# Side-chain swaps in a minibinder against a Knr4/Smi1-like protein

The target is a Knr4/Smi1-like domain-containing protein from Alphaproteobacteria.

Target sequence: MTPEDRKSLLVDFNGNPPATPASLRLFEMTAGLALPQDYVDFLRYENGGEGFIGSAYLILWRVEELLELNRAYQVTDYAPGLLLFGSDGGGEAFAFDRRSDIAPVVLVPFVGMDLKLIRPLASTFTAFLEAMPRLSI

Starting binder sequence: MKEKERELRRFFSGLMEALSELYREKKKKGEELTKEEIIELLDKFFEEYGVPEEFKEEFEEIFEENFDYKDIQLKFSKVYRKFKKKLR

In silico complex, binder last:
């Protein structure tokens, strides 16, 4: 995704200030896992935020919030292998499915969270963002 | 048992859907969803569906603090899980 394409896609998205290298390092050290590089690149551009991508609503959490929110949702108990990173503003969470080495983006409900209810969305974070205006959620 | 669980999930999912529609509408107008608006929506749903007072009590503590919309989403998930366990 070019900077021009990213800017156009995010025109109605209210992004947070960029994630610092320190906050990204802290996440990886604390979690004991590496984030997908295109997601890291996005966080270095805007550390999450919320708003409209086309007609769809998107909430992306700050990198500093990821572990606490995943812990609060008890993801290791209810949907082991997922790392939640945002939501549609309603009942659906967006997650990396880390059971696969490519960690594709999936949808999972907050209410009744279960691996059986996962819906595949995209192979990468970048592809997920590009697909958002066309997604039927 | 399974029927009660499905009813509980449908209730919570329906309420989250209604809340997300209101939240999205407020955001389109550049407005903030207030706790009074959330409480009003919850009261309406609880009255219409005849929900036990203990359901309402679970949400009250979140409104005693400053809250963010994602705190509400998390609360819905936690309250659902708590009441699902009580069905057993």
């Amino acid at each position: 995704m070019t900077p021009e394409d990213r800017k156009s896609l995010l025109v109605d998205f209210n992004g947070n200030p960029p994630a610092t290298p320190a906050s990204l390092r802290l996440f990886e050290m604390t979690a004991g896992l590496a984030l997908p590089q295109d997601y890291v690149d996005f966080l270095r551009y805007e550390n999450g935020g919320e708003g409209f991508i086309g007609s769809a609503y998107l909430i992306l959490w700050r990198v500093e919030e990821l572990l606490e929110l995943n812990r609060a949702y008890q993801v290791t108990d209810y949907a082991p292998g997922l790392l939640l990173f945002g939501s549609d503003g309603g009942g659906e969470a967006f997650a990396f499915d880390r059971r696969s080495d490519i960690a594709p983006v999936v949808l999972v409900p907050f209410v009744g969270m279960d691996l059986k209810l996962i819906r595949p969305l995209a192979s990468t974070f970048t592809a997920f963002l590009e697909a958002m205006p066309r997604l039927s959620i | 048992m399974k029927e009660k669980e499905r009813e509980l999930r449908r209730f919570f999912s329906g309420l989250m859907e209604a809340l997300s529609e209101l939240y999205r509408e407020k955001k389109k107008k550049g407005e903030e969803l207030t706790k009074e608006e959330i409480i009003e929506l919850l009261d309406k749903f609880f009255e219409e569906y005849g929900v036990p007072e203990e359901f309402k009590e679970e949400f009250e503590e979140i409104f005693e603090e400053n809250f963010d919309y994602k705190d509400i989403q998390l609360k819905f998930s936690k309250v659902y899980r708590k009441f699902k366990k009580k069905l057993r």

All structures and effects described here are computed predictions, and none has been measured in the laboratory.

## Trial 1. Binder positions 24 and 70

Glutamate in place of Arg24, with tyrosine in place of Lys70, is predicted to impair binding severely. In the starting design, Arg24 on the binder's first helix rests against target Tyr57, while Lys70 on its fourth helix forms a salt bridge with target Glu65 and touches Leu69. The variant has no reliable bound structure to inspect. Removing two positive charges and adding a negative one plausibly suits this acidic surface poorly.

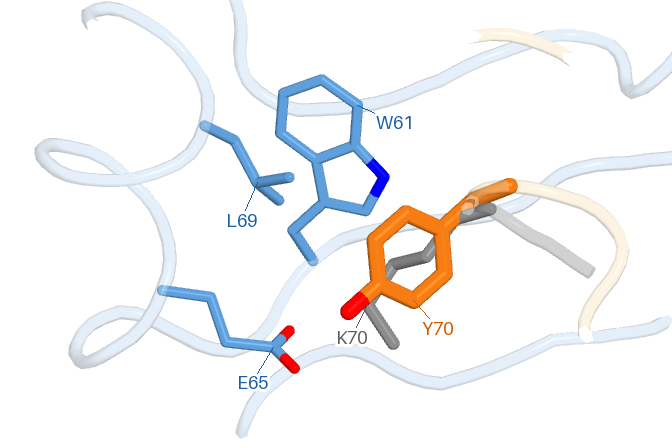
Tyrosine in place of Lys70 near target Trp61, Glu65 and Leu69, with the old side chain gray, the new one orange and target residues blue. Here and below, any dashes link polar atoms that lie close in one sampled model; the text counts only contacts that most of the models share.

## Trial 2. Binder positions 74 and 77

With threonine in place of Leu74 and glutamate in place of Ser77, predicted affinity is much lower. Thr74 keeps leucine's contacts with target Ala72 and Tyr73. Ser77 lies against target Tyr73 and Phe110 and hydrogen-bonds to the Phe110 backbone, whereas Glu77 reaches instead to Val111 and the Gly112 backbone. A long, charged side chain may fit badly between the aromatic rings, though the threonine could also contribute.

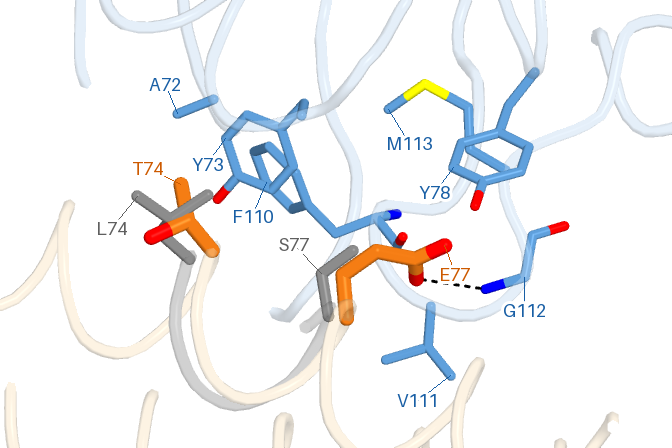
Threonine at 74 and glutamate at 77, with target Ala72, Tyr73, Phe110, Val111 and Gly112.

## Trial 3. Binder positions 16 and 70

Serine in place of Met16 and isoleucine in place of Lys70 are predicted to diminish binding greatly. Methionine covers target Gly90, Gly91 and Phe110, but the short serine only grazes Gly91. Isoleucine cannot pair with target Glu65 and makes only glancing contacts nearby. The loss of both nonpolar packing and a salt bridge is a likely explanation.

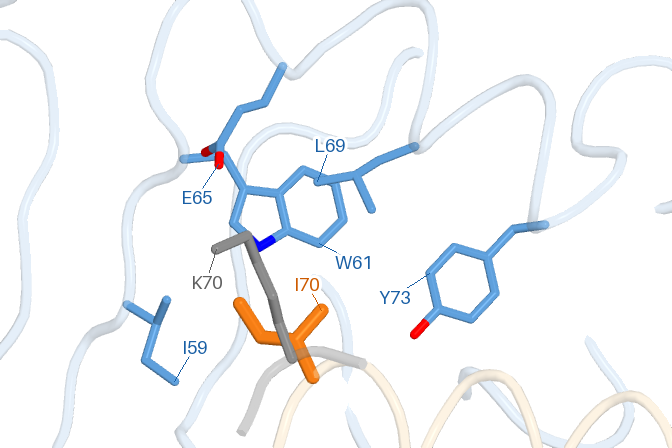
Isoleucine in place of Lys70, with target Ile59, Trp61, Glu65, Leu69 and Tyr73.

## Trial 4. Binder positions 74 and 81

Putting phenylalanine in place of both Leu74 and Arg81 gives a far lower predicted affinity. Phe74 meets the same target residues as leucine, Ala72 and Tyr73. Arg81 lies against target Tyr78 and donates a hydrogen bond to the Tyr73 backbone. Phe81 keeps the Tyr78 contact and adds Gly112 and Met113, but has no donor on its ring. Broader nonpolar contact does not rescue this pair.

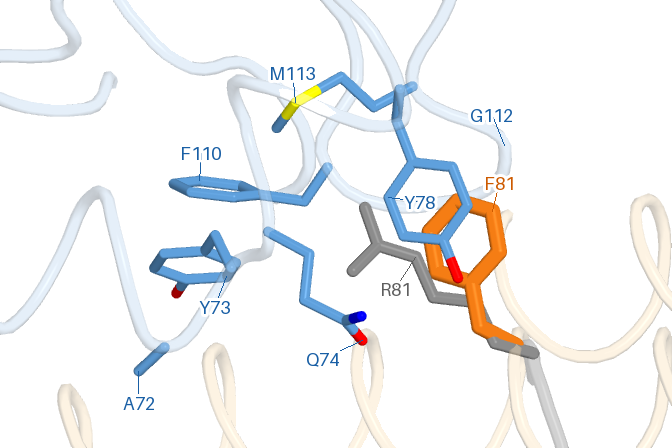
Phenylalanine in place of Arg81, with target Tyr73, Tyr78, Gly112 and Met113.

## Trial 5. Binder positions 27 and 28

Phenylalanine in place of Lys27, together with tyrosine in place of Lys28, is predicted to impair binding sharply. Lys27 forms a salt bridge with target Glu50 and leans on Tyr57. Phe27 spreads over Glu50, Gly51, Phe52 and Tyr57, while Tyr28 touches target Phe52 just as lysine does. A neutral ring against the Glu50 carboxylate is probably a poor exchange for an opposite charge.

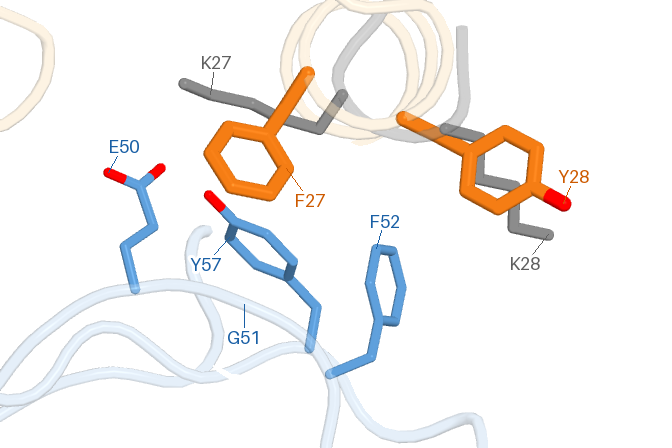
Phenylalanine at 27 and tyrosine at 28, with target Glu50, Gly51, Phe52 and Tyr57.

## Trial 6. Binder positions 23 and 24

Predicted affinity is far lower with valine in place of Tyr23 and leucine in place of Arg24. Tyr23 hydrogen-bonds to target Glu50 and sits against Tyr57, both on strands. Valine, short and without a hydroxyl, makes no lasting contact. Leu24 keeps target Tyr57 and adds Phe52, but this packing apparently cannot offset the missing tyrosine, the missing charge, or both.

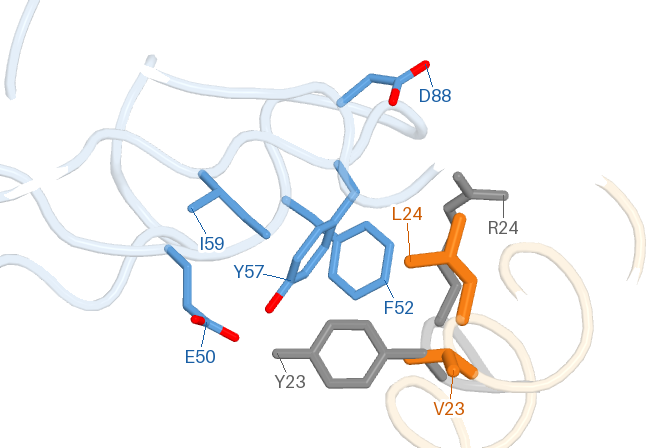
Valine at 23 and leucine at 24, with target Glu50, Phe52, Tyr57 and Asp88.

## Trial 7. Binder positions 20 and 69

Threonine in place of Ser20 and histidine in place of Tyr69 are predicted to diminish binding substantially. Ser20 only brushes target Gly89 and Gly90, and the bulkier threonine presses on Gly90. His69 retains tyrosine's contact with target Ile59 and its hydrogen bond to the Gly89 backbone, but no longer packs against Gly89. These modest changes do not clearly explain so large an effect.

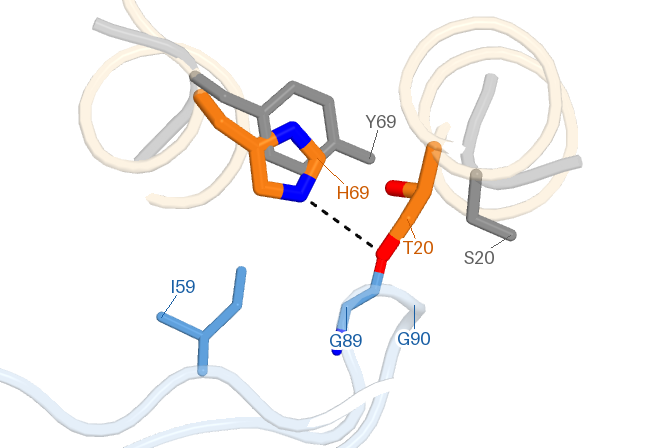
Threonine at 20 and histidine at 69, with target Ile59, Gly89 and Gly90.

## Trial 8. Binder positions 20 and 69

Aspartate in place of Ser20, paired with alanine in place of Tyr69, is predicted to impair binding greatly. Asp20 lies against target Gly89 and Gly90 and hydrogen-bonds to the Gly90 backbone, but it also brings a negative charge close to Asp88. Ala69 loses tyrosine's hold on target Gly89 and scarcely reaches Ile59. Repulsion and the missing ring may both count.

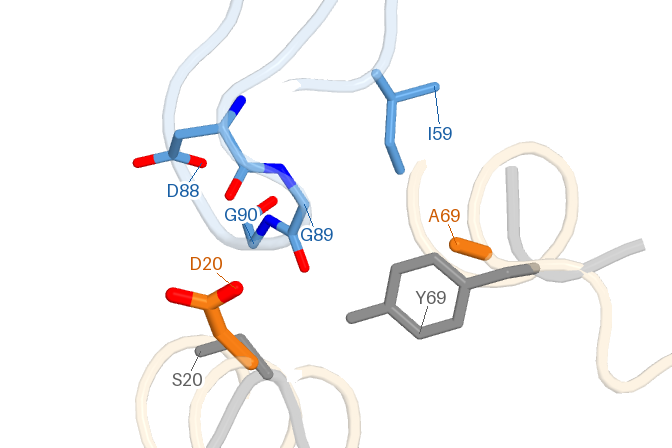
Aspartate at 20 and alanine at 69, with target Ile59, Asp88, Gly89 and Gly90.

## Trial 9. Binder positions 23 and 74

With asparagine in place of Tyr23 and tyrosine in place of Leu74, the predicted affinity is much lower. Although polar, asparagine seems too short to reach target Glu50, and it only skims Tyr57 and Gly89. Tyr74 has the same partners as leucine. Elsewhere, the salt bridge from binder Lys70 to target Glu65 disappears, so the disturbance extends beyond the swapped residues.

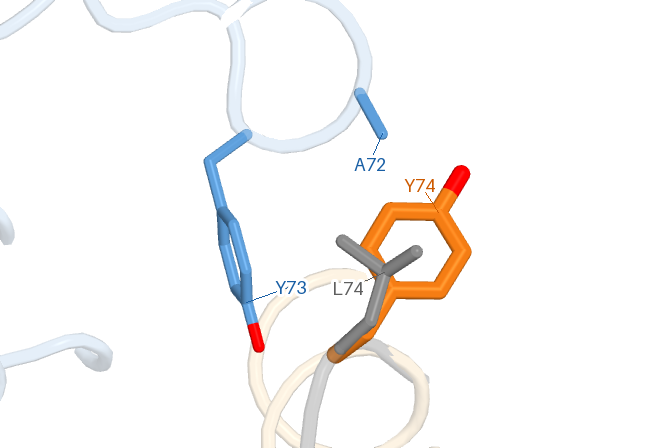
Tyrosine in place of Leu74, with target Ala72 and Tyr73.

## Trial 10. Binder positions 74 and 81

Phenylalanine in place of Leu74 and asparagine in place of Arg81 are predicted to diminish binding sharply. Phe74 again finds no new partner. Asn81 still touches target Tyr78 but lacks arginine's hydrogen bond to the Tyr73 backbone, perhaps for want of length. Since trial 4 also contains Phe74, that ring could be the cause in both cases.

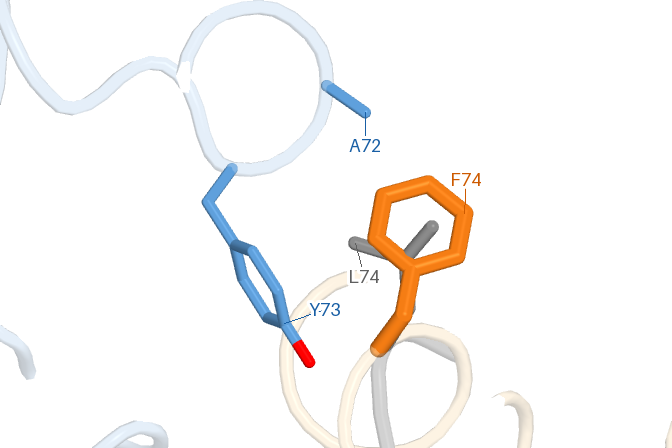
Phenylalanine in place of Leu74, with target Ala72 and Tyr73.

## Trial 11. Binder positions 24 and 27

Tyrosine in place of Arg24, along with arginine in place of Lys27, gives a much lower predicted affinity. The original residues both rest on target Tyr57, and Lys27 pairs with Glu50. The variant cannot be placed on the target with confidence, so its contacts are unknown. Arginine preserves the charge at 27, which makes the neutral ring at 24 the likelier cause.

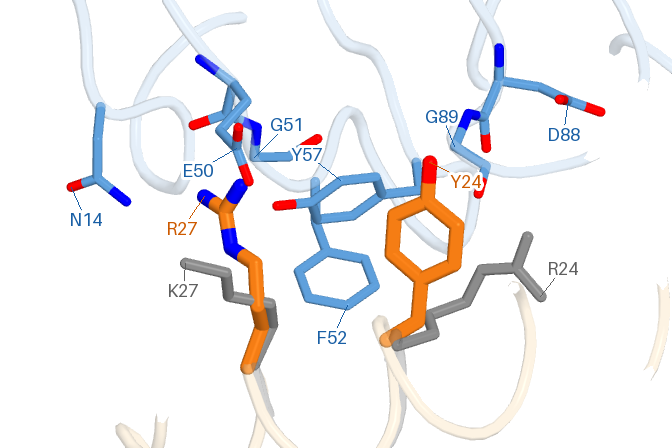
Tyrosine at 24 and arginine at 27, with the variant laid onto the earlier design's pose near target Glu50, Phe52, Tyr57 and Asp88.

## Trial 12. Binder positions 20 and 70

Asparagine in place of Ser20 and phenylalanine in place of Lys70 are predicted to impair binding severely. Again, no dependable bound arrangement emerges. Phenylalanine cannot replace lysine's salt bridge with target Glu65, and asparagine adds bulk where serine just meets target Gly89 and Gly90. Either change could be responsible.

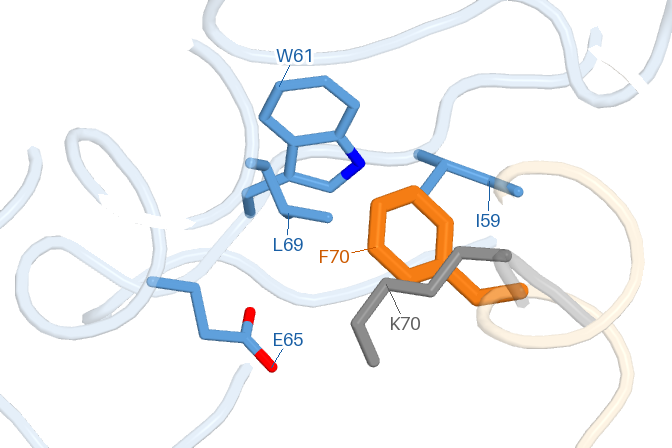
Phenylalanine in place of Lys70, with the variant laid onto the earlier design's pose near target Ile59, Trp61, Glu65 and Leu69.

## Trial 13. Binder positions 74 and 81

Predicted affinity is far lower with tyrosine in place of both Leu74 and Arg81. Tyr74 keeps leucine's contacts. Tyr81 stays against target Tyr78 and trades the bond to the Tyr73 backbone for bonds to the backbone of Phe110, Gly112 and Met113. Meanwhile, binder Ser77 loses its contact with Phe110. The new hydrogen bonds may therefore come at the expense of a neighbor's fit.

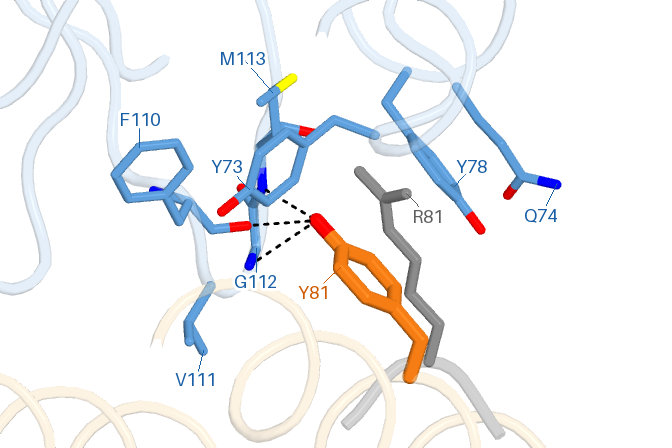
Tyrosine in place of Arg81, with target Tyr73, Tyr78, Phe110, Gly112 and Met113.

## Trial 14. Binder positions 12 and 13

Leucine in place of Phe12, with alanine in place of Ser13, is predicted to improve binding. Phe12 packs against target Val111, whereas leucine only grazes it. Ala13, like serine, touches Val111 lightly. These contacts do not explain the gain, although leucine and alanine both favor helices and may steady the first helix.

Both swaps are kept, and this variant becomes the best design so far. In its model, binder Arg24 forms a salt bridge and a backbone hydrogen bond with target Asp88, and Lys70 rests on target Trp61 while still pairing with Glu65.

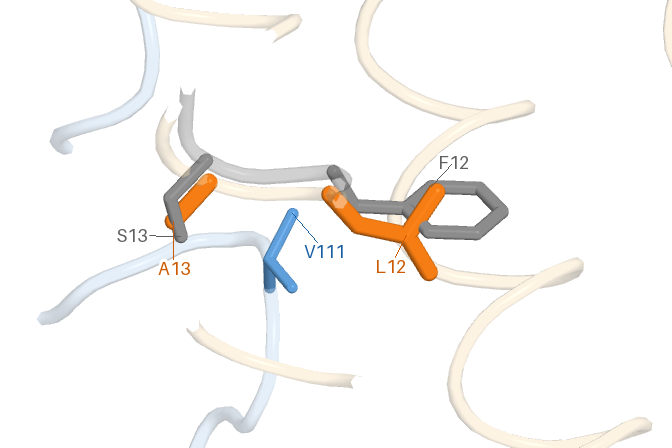
Leucine at 12 and alanine at 13, with target Val111.

## Trial 15. Binder positions 28 and 76

Arginine in place of Lys28 and glycine in place of Phe76 are predicted to diminish binding greatly relative to the best design so far. Arg28 keeps the contact with target Phe52, and position 76 hardly reaches target Val111 with either residue. Elsewhere, binder Met16 leaves target Gly90, Arg24 loses its salt bridge with Asp88, and Gln73 loses its bond to Ser87. A flexible glycine in place of a large ring may loosen the fourth helix and shift the interface indirectly.

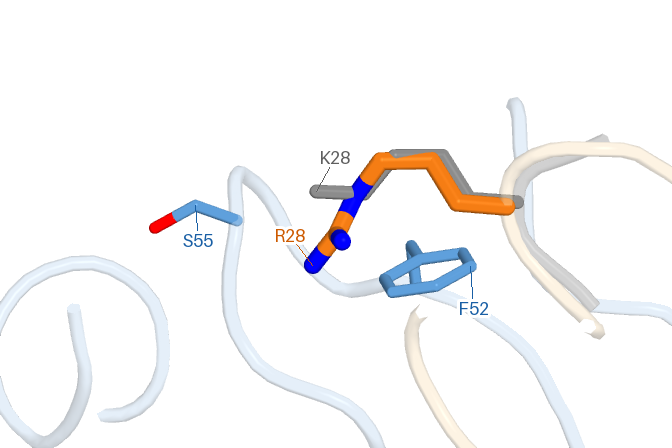
Arginine in place of Lys28, with target Phe52 and Ser55.

## Trial 16. Binder positions 24 and 27

With isoleucine in place of Arg24 and serine in place of Lys27, predicted affinity is much lower. The salt bridges to target Asp88 and Glu50 both vanish, and the binder adopts a different pose. Ile24 now lies against target Glu68, Leu69 and Ala72, while Ser27 has no stable partner. The two positive side chains probably help to orient the first helix.

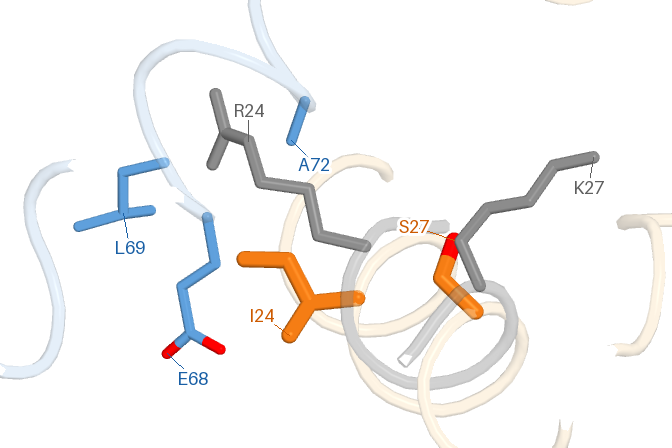
Isoleucine at 24 and serine at 27, with the old binder laid onto the new pose near target Glu68, Leu69 and Ala72.

## Trial 17. Binder positions 23 and 74

Leucine in place of Tyr23, combined with isoleucine in place of Leu74, is predicted to impair binding substantially. Leu23 loses the contacts with target Glu50 and Tyr57, and binder Arg24 gives up its bonds to target Asp88. Ile74 still touches target Ala72 and Tyr73, but its backbone no longer hydrogen-bonds to Tyr73. As with valine and asparagine, the result suggests that position 23 needs tyrosine's reach and hydroxyl.

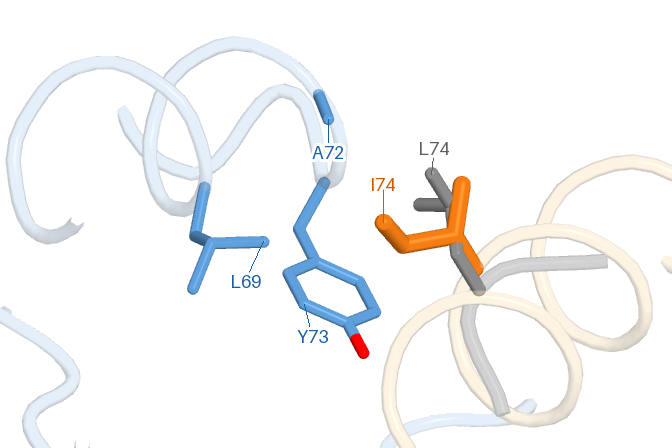
Isoleucine in place of Leu74, with target Leu69, Ala72 and Tyr73.

## Trial 18. Binder positions 20 and 70

Glycine in place of Ser20 and arginine in place of Lys70 are predicted to boost binding. Gly20 remains in light contact with target Gly89 and Gly90, and Arg70 keeps both the Glu65 salt bridge and the packing on Trp61. Binder Ala13 now settles against target Val111, although Glu17 comes near the like-charged Asp88.

Glycine may leave more room for the target's loop, and arginine's flat charged group may suit a site offering both a ring and a carboxylate. Neither swap can be credited alone, and both are carried into the new best design so far.

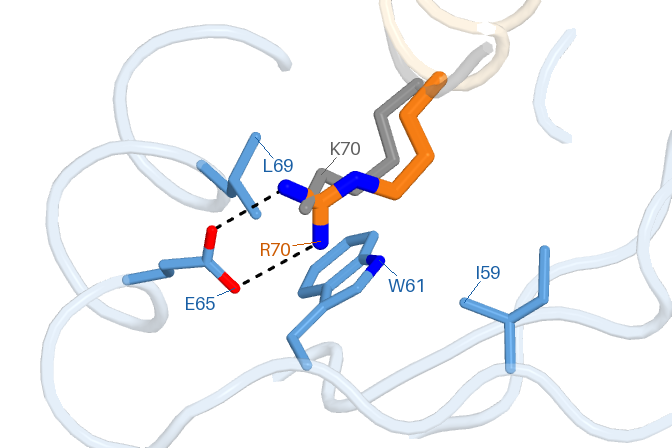
Arginine in place of Lys70, with target Ile59, Trp61, Glu65 and Leu69.

## Trial 19. Binder positions 27 and 77

Arginine in place of Lys27, with alanine in place of Ser77, leaves predicted affinity essentially unchanged. Arg27 preserves the salt bridge with target Glu50 and the packing on Tyr57, and adds a hydrogen bond to Tyr57. Ala77 still fits against target Tyr73 and Phe110 but loses the bond to the Phe110 backbone. Both swaps may be neutral, or their effects may cancel. Neither is kept.

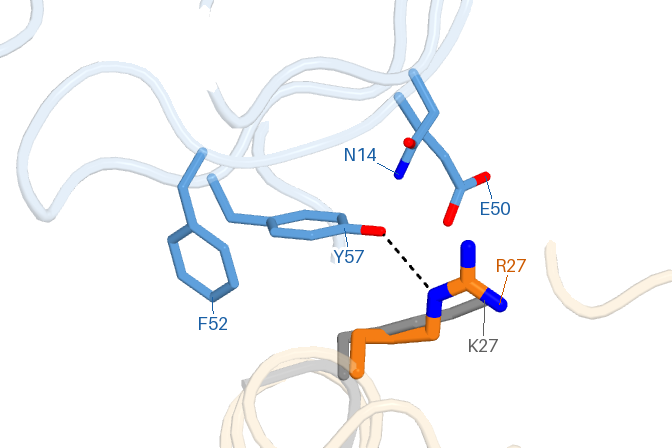
Arginine in place of Lys27, with target Glu50, Phe52 and Tyr57.

## The resulting design

The best design overall comes from trial 18. It carries Leu12, Ala13, Gly20 and Arg70, has a confidently modelled interface, and is predicted to bind better than the starting design.

Final binder sequence: MKEKERELRRFLAGLMEALGELYREKKKKGEELTKEEIIELLDKFFEEYGVPEEFKEEFEEIFEENFDYRDIQLKFSKVYRKFKKKLR

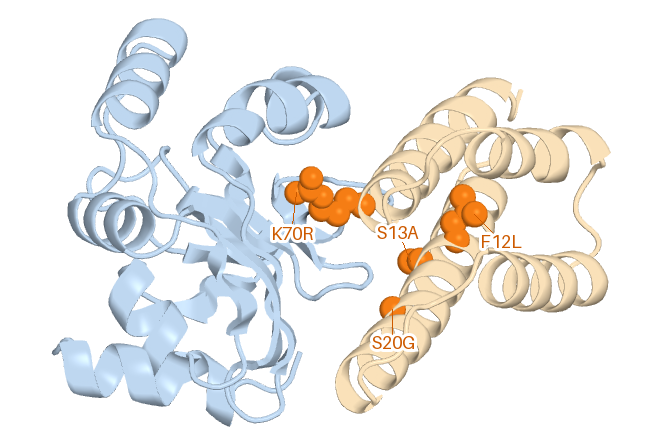
The whole final complex, with the target pale blue, the binder pale orange and the side chains that differ from the start as orange spheres.

## What this target wants from a binder

Because the swaps come in pairs, preferences at single positions remain inferences. The predictions favor long, positive side chains facing the target's acidic residues: arginine at binder position 24 by Asp88 and Tyr57, lysine or arginine at 27 by Glu50, and arginine or lysine at 70 by Glu65 and Trp61. Every variant that removes one of these charges has a much lower predicted affinity.

Around the target's strands and glycine-rich loop, the models favor keeping binder Tyr23 against Glu50 and Tyr57, Tyr69 against Gly89, and Met16 over Gly90. Binder Gln73, never swapped, adds hydrogen bonds to target Ser87 and Gly90. Further along the fourth helix, they favor Leu74 against target Ala72 and Tyr73, and Arg81 against Tyr78, with binder Tyr80 covering target Val111 and Gly112.

Small residues are favored where the surfaces approach closely: glycine at binder position 20, serine or alanine at 77, and alanine at 13 alongside leucine at 12. The predictions argue against added bulk or negative charge at 20 and 77, glycine at 76, and aromatic rings in place of the charged contacts, even when those rings touch more of the target.